# Fitting a minibinder to a zinc- or iron-chelating domain-containing protein

How can a small protein cover a surface where greasy side chains, charges and exposed backbone lie side by side? It must bury the nonpolar parts without stranding polar groups away from water. That is the problem at this site on a zinc- or iron-chelating domain-containing protein from Pseudomonadota.

Target sequence, possibly one domain of the protein: MGKKRNKPMERVCDGCTACCDGWVRITIDGQEAWPGHPCPHSTGSGCAIYENRPDDPCRQFWCGWMLPNSPLPDWIKPDEAKVMVLFAKLTWQSLPVDVALPVGKRIPPRALNWLKAFAEREMRPLIWAECIEENGELQKEQLLYAWGPPAFQQAVQQWQAEGRKLW

Starting minibinder, 89 residues: MKTLKDILDALVEKELITEEDAKEYLEMYKDDKKGRKYIPFKLFKDKNGNPSTAFIRQNENGELWVISEYSIEPLEEALKKFGISLEDL

The two are predicted to dock like this:
Amino acid sequence: MGKKRNKPMERVCDGCTACCDGWVRITIDGQEAWPGHPCPHSTGSGCAIYENRPDDPCRQFWCGWMLPNSPLPDWIKPDEAKVMVLFAKLTWQSLPVDVALPVGKRIPPRALNWLKAFAEREMRPLIWAECIEENGELQKEQLLYAWGPPAFQQAVQQWQAEGRKLW
Amino acid sequence: MKTLKDILDALVEKELITEEDAKEYLEMYKDDKKGRKYIPFKLFKDKNGNPSTAFIRQNENGELWVISEYSIEPLEEALKKFGISLEDL
Repeated sequence: MGKKRNKPMERVCDGCTACCDGWVRITIDGQEAWPGHPCPHSTGSGCAIYENRPDDPCRQFWCGWMLPNSPLPDWIKPDEAKVMVLFAKLTWQSLPVDVALPVGKRIPPRALNWLKAFAEREMRPLIWAECIEENGELQKEQLLYAWGPPAFQQAVQQWQAEGRKLW
Repeated sequence: MKTLKDILDALVEKELITEEDAKEYLEMYKDDKKGRKYIPFKLFKDKNGNPSTAFIRQNENGELWVISEYSIEPLEEALKKFGISLEDL
């Protein structure tokens, strides 16, 4: 009767608003959010319509840090580590592919190095993004990078060229 | 003790997967003995109907887990959501 609950389970956002602030691209009521362009309902400290959030995307979304049994350490909370991880967003050669999005312009090296090591240890190819800034404004388009075998890197390049929405 | 085959047979009986799917999963499991341990599991389809949103993974202790963008949990807990108890298999 071992305790699976040695990983105590309910993480809470505790003031994190990274998804509402557009660090993941979402569409709410026909309005897109992306870096530098938060959801219209974001107050900077929460959601103005929290009790009436739409099912898609808001109630159906879980960042990887919030997932039960998440393998992410506590310090990779999105607003603290400045990265939001989305687990298993894609499949490549029967492997789950994880996505790491910056909360800011770039993922800090400490978090990125941890995620690269995780990707190698778990055999989970990684895509991560960096924001493009032009004239002081973050752009909707982002630079994408691949951590994995050369064939995976080529696949990511092709997905970008095809205009595939990865998240 | 319940094997992956026992679980797949029960899923076929409940019409949650086809016999062809069960056969494919079992063959992937045999072929992945070189240490990858991820088996795409189509029981959880995404909103586009794609079968690749969930994976069965075996940890180093031989325990089966389900990994998806929505959850990371032991296989037996995931199956309970479909009315399947490993105690009943």

Every structure and effect on binding described here is computed, not measured.

Initially, the binder's Y38 and F55 lie against target P96, while its W65 and I72 meet target N69. Salt bridges join binder R57 to target E122 and binder E69 to target K89. Each variant makes replacements in the best binder so far, the incumbent, and is compared with it.

## Along the target's strands

What does R36N+T53L do?

Prediction: Computed binding is about unchanged, and the start remains the incumbent. In the binder's loops, L53 reaches target L90 and T91, where threonine had no lasting contact, but N36 only grazes target M123, which arginine leaned on. Binder I72 also loses its packing against target N69, so gains and losses may cancel.

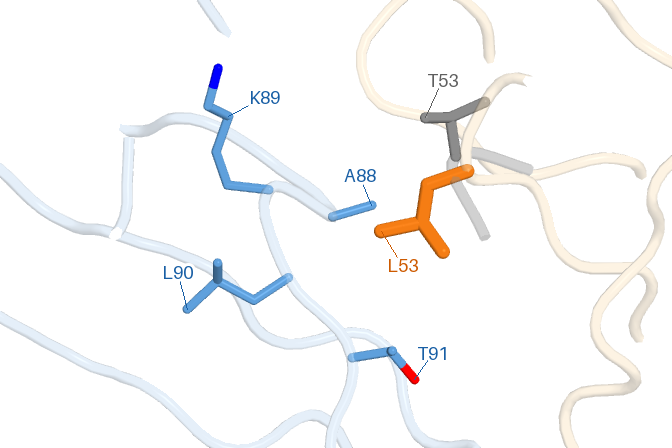
T53L beside target L90 and T91, with the old side chain gray, the new one orange and target residues blue. These views use one predicted model apiece and draw its polar contacts as dashes; only those that persist from model to model count as bonds in the text.

How does P40K+F41L+S52A+T53L fare?

Prediction: It is a better predicted binder and becomes the incumbent. Binder L53 again meets target L90 and T91, plausibly burying more nonpolar surface. Among the other loop replacements, K40 gives up proline's contact with target S94, and positions 41 and 52 have no regular partner before or after. No single replacement can take the credit.

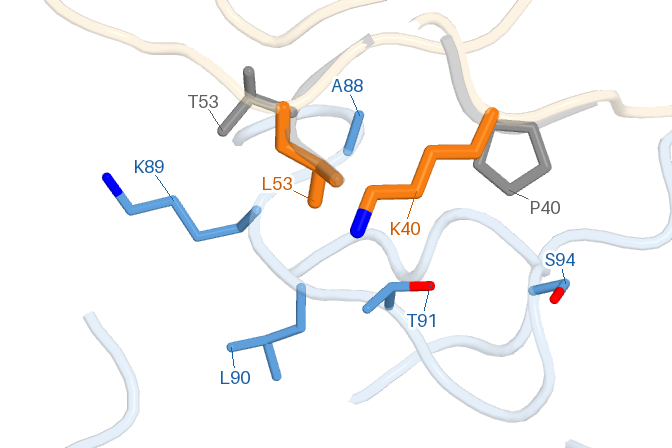
T53L and P40K with target L90, T91 and S94.

What follows from Y38V+F55I?

Prediction: Predicted binding is far weaker, and the incumbent stays. The binder's loop residue Y38 and strand residue F55 both cover target L95 and P96, and Y38 also hydrogen-bonds to the backbone of target E122. The variant has no reliable bound position, perhaps because smaller, branched side chains cannot fill the space of two rings.

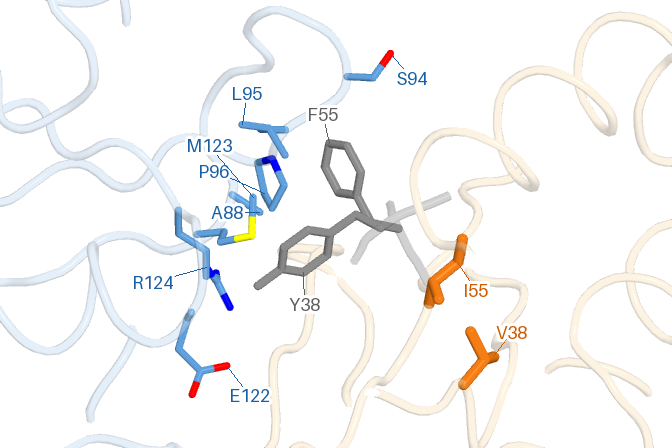
Y38V and F55I overlaid on the earlier pose, near target L95, P96 and E122.

## The rim and the binder's loops

What about F44Y+S71A+K80E?

Prediction: The predicted effect is positive, and all three replacements are carried forward. On the binder's third strand, A71 brushes target L67 as serine did. Loop position 44 and helix position 80 make no consistent target contact in either form. The contacts do not explain the gain.

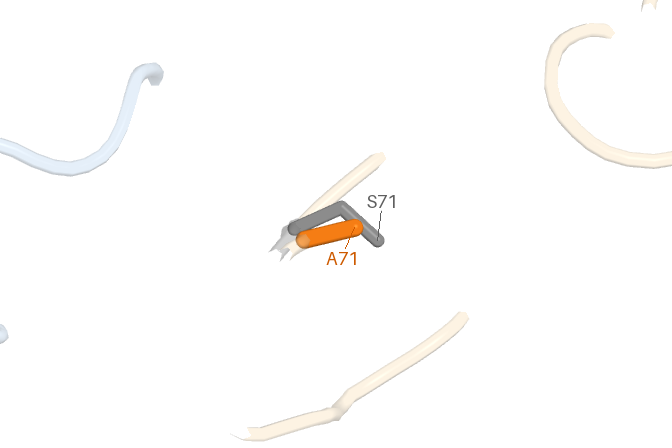
S71A, with no target residue near enough to draw.

How does D32I+Y38V+W65D+S68D compare?

Prediction: It greatly underperforms in silico and is dropped. In the incumbent, Y38 rests against target P96, M123 and R124, and W65 against target N69, while S68 makes glancing contacts and D32 no steady ones. Removing two rings and adding two carboxylates to the second strand may be why no dependable complex emerges.

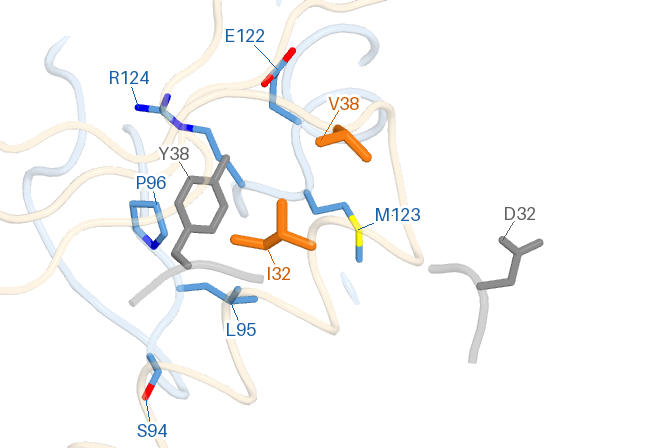
Y38V and D32I overlaid on the earlier pose, with target P96, M123 and R124.

What happens with K40A+I67L+Y70F?

Prediction: The variant is predicted to bind far more weakly and is set aside. By now the incumbent's K40 lies against target T91 and S94, which alanine may be too short to reach. Binder I67 only skims target A88 and R124, as Y70 does target Q60 and L67. The variant's placement is uncertain, leaving the cause unresolved.

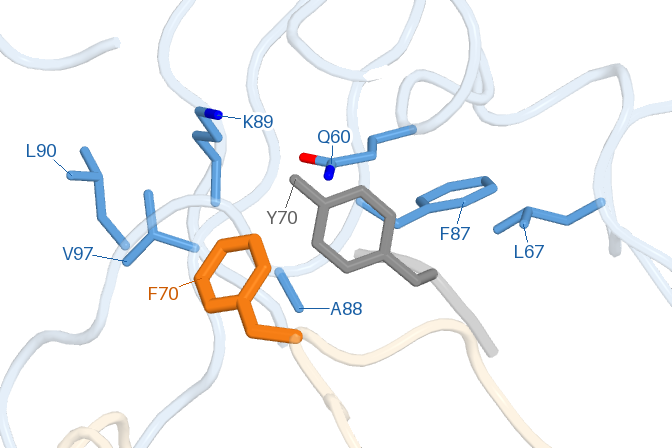
Y70F overlaid on the earlier pose, with target Q60, L67 and F87.

Where does Y38A+S68Y lead?

Prediction: The predicted effect is strongly negative, so the incumbent holds. Alanine removes the ring and hydroxyl that binder Y38 presents to target P96 and E122. Tyrosine adds bulk where binder S68 lightly meets target L67, F87 and A88. A cavity or crowding could be responsible, but there is no trustworthy pose to distinguish them.

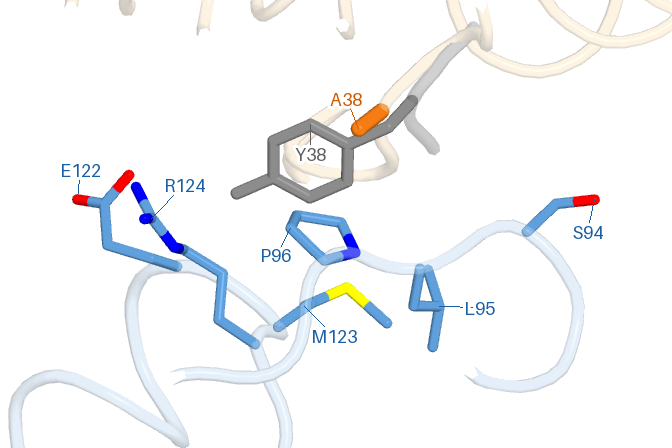
Y38A overlaid on the earlier pose, near target P96, E122 and M123.

What is the effect of Y70R+E73F?

Prediction: This is a far poorer predicted binder and is not kept. The binder's loop residue Y70 only grazes target Q60 and L67, and its strand residue E73 grazes target N69, yet the variant cannot be placed with confidence. Both replacements make the binder more positive, but such light contacts do not account for the loss.

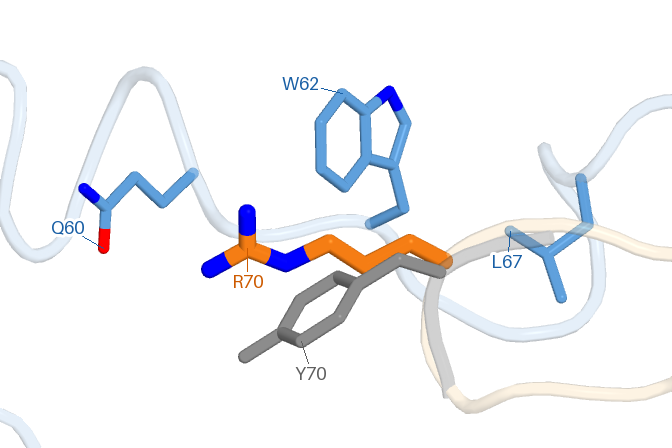
Y70R with target Q60, W62 and L67.

How does R36A+I67L+E69D perform?

Prediction: Predicted binding is much weaker, leaving the incumbent in place. Binder D69 keeps the salt bridge to target K89 but loses glutamate's packing, plausibly because it is one carbon shorter. Binder L53 also loses its packing with target T91. A36, like the arginine before it, makes only faint contact. L67 fits more closely against target A88, P96 and R124, so added local contact need not mean a better design.

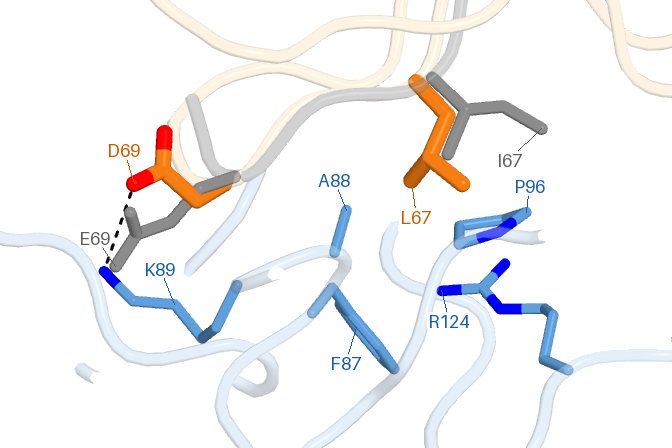
E69D and I67L with target A88, K89, P96 and R124.

What comes of Y38S+K40T+L53D+E73L?

Prediction: It underperforms by a wide margin in silico and is discarded. Three loop residues that lie against the target change together, along with the lightly engaged E73, and no convincing pose results. Serine probably cannot cover target P96 as binder Y38 does, and aspartate puts a charge where binder L53 meets target L90 and T91.

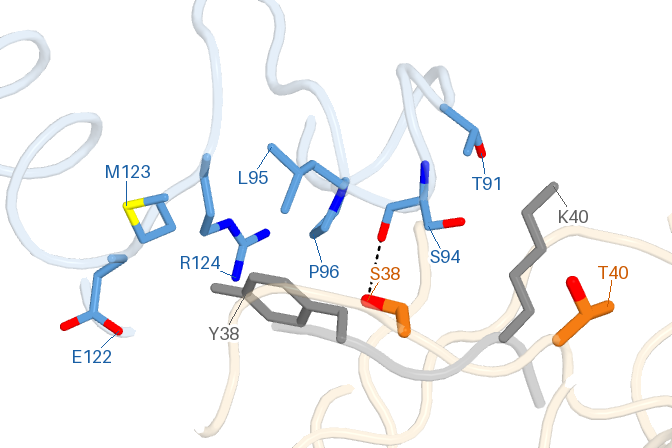
Y38S and K40T with target T91, S94, P96 and E122.

## Around target S94 and M123

What does R36N+L43G change?

Prediction: Predicted binding is stronger, making this the incumbent. Where binder R36 only brushed target M123, N36 hydrogen-bonds to the backbone of target S94 and nestles against L95. Binder loop position 43 has no stable contact either way. A short amide suits exposed backbone, but R36N+T53L showed neither this bond nor a gain, so any benefit may depend on G43 or earlier replacements.

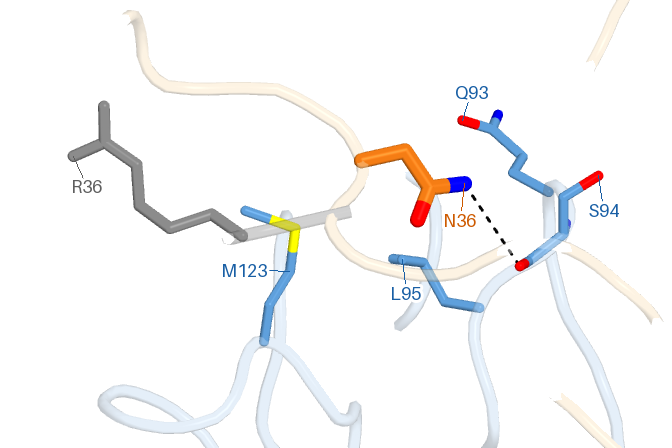
R36N near target S94, L95 and M123, with the old binder overlaid on the new pose.

And K37Q+Y38F+N48D+Y70M?

Prediction: It is predicted to bind much more weakly and is not adopted. Binder F38 still covers target P96, M123 and R124 but, lacking the hydroxyl, loses the hydrogen bond to E122. Binder D48 trades asparagine's hydrogen bond with target Q60 for a probably repulsive position near target D56. Binder positions 37 and 40 let go of target M123 and S94, respectively, while position 70 stays marginal. Any of these losses may contribute.

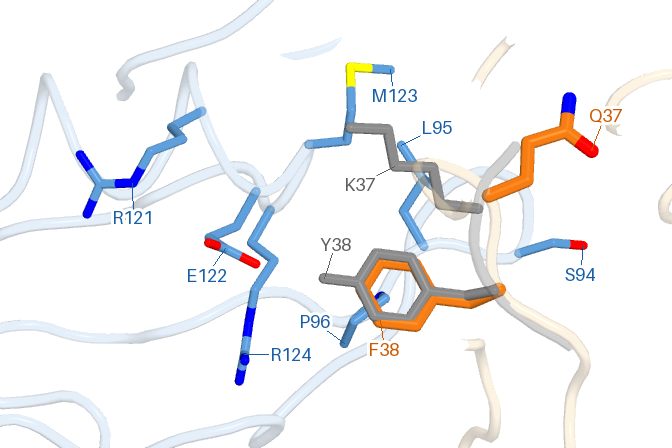
Y38F and K37Q with target P96, E122 and M123.

## Target K89 and its surroundings

How does K37L+E69G+I72L turn out?

Prediction: The predicted effect is sharply negative, and the incumbent remains. Glycine removes the binder loop's salt bridge to target K89. Leucines displace binder K37, which contacts target M123, and strand residue I72, which fits against target L67, N69 and F87. The backbone hydrogen bond from position 72 to target N69 could survive in principle, but the variant's pose is too uncertain to tell.

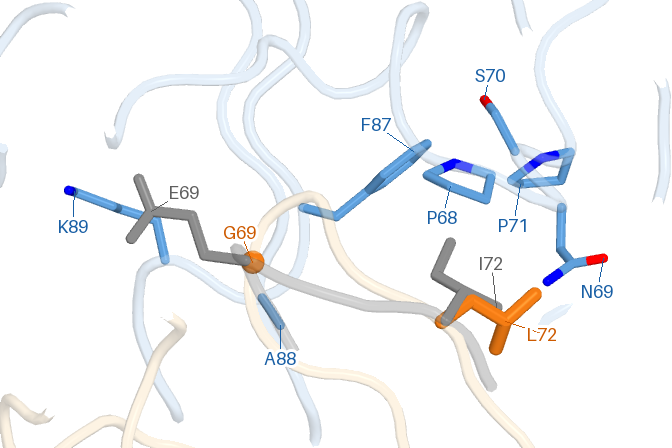
I72L and E69G overlaid on the earlier pose, with target N69, F87 and K89.

What does Y38V+E69N yield?

Prediction: A much poorer predicted binder results and is passed over. Valine lacks the reach of binder Y38 toward target E122, and neutral asparagine cannot reproduce binder E69's salt bridge with target K89. Either loss could explain the absence of a well-defined complex.

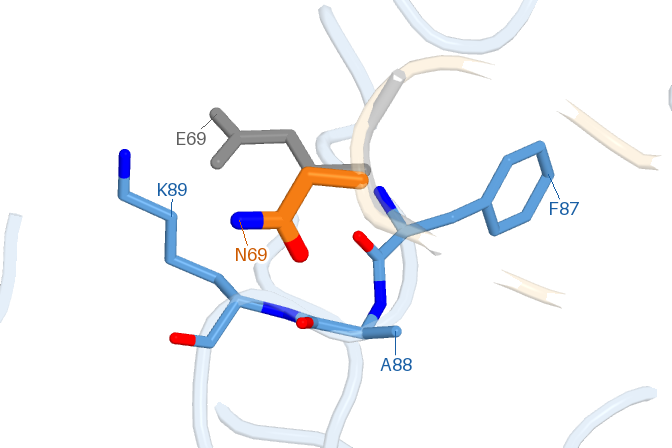
E69N overlaid on the earlier pose, near target F87, A88 and K89.

How does R57D+E69G+P74H affect the design?

Prediction: It falls far short in silico, and the incumbent stands. Aspartate on the binder's first strand puts a negative charge where R57 pairs with target E122, and glycine removes the partner of target K89. Binder P74 has no regular contact to lose. Losing both salt bridges is a plausible cause, though no reliable pose confirms it.

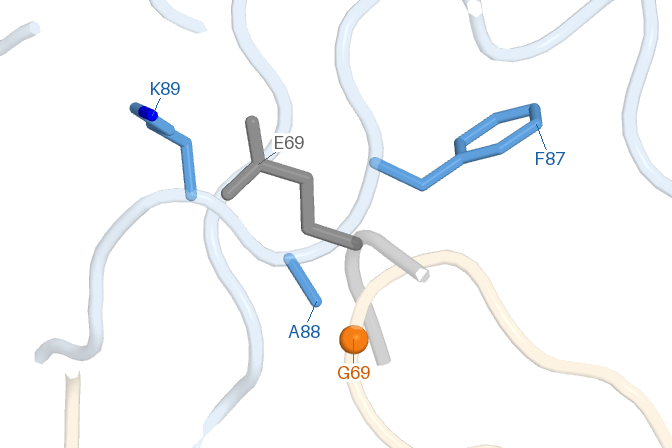
E69G overlaid on the earlier pose, near target F87, A88 and K89.

## The whole interface

The best design combines P40K+F41L+S52A+T53L, F44Y+S71A+K80E and R36N+L43G. It is predicted to bind far more tightly than the start, with a confidently modelled interface.

Final sequence: MKTLKDILDALVEKELITEEDAKEYLEMYKDDKKGNKYIKLKGYKDKNGNPALAFIRQNENGELWVISEYAIEPLEEALEKFGISLEDL

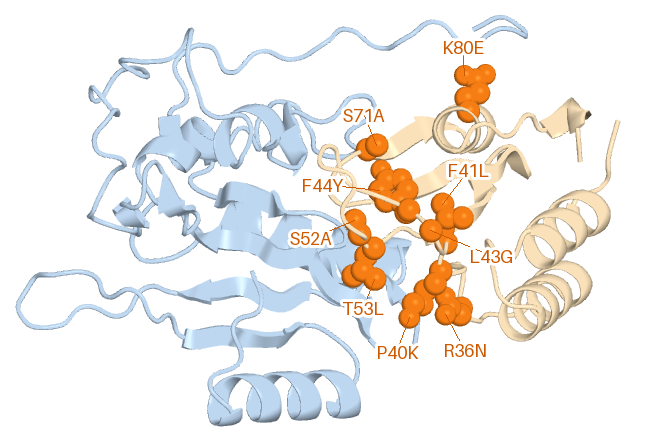
The final complex, with the target pale blue, the binder pale orange and side chains that differ from the start as orange spheres.

The predictions favor aromatic rings at binder positions 38 and 55 over target P96, with tyrosine at 38 to reach the backbone of target E122. They favor leucine at 53 against target L90 and T91, and the design retains nonpolar W65 and I72 beside target N69. Binder R57 and E69 supply long, complementary charges for target E122 and K89, while the neutral amides N36 and N48 hydrogen-bond to target S94 and Q60.

The predictions disfavor variants that replace binder Y38, shorten or neutralize E69, or put aspartate at 48, 53, 57 or 65. Because those replacements always come with others, they are cautions rather than isolated effects. Overall, the models favor a well-covered nonpolar patch with matching partners for the polar groups around it.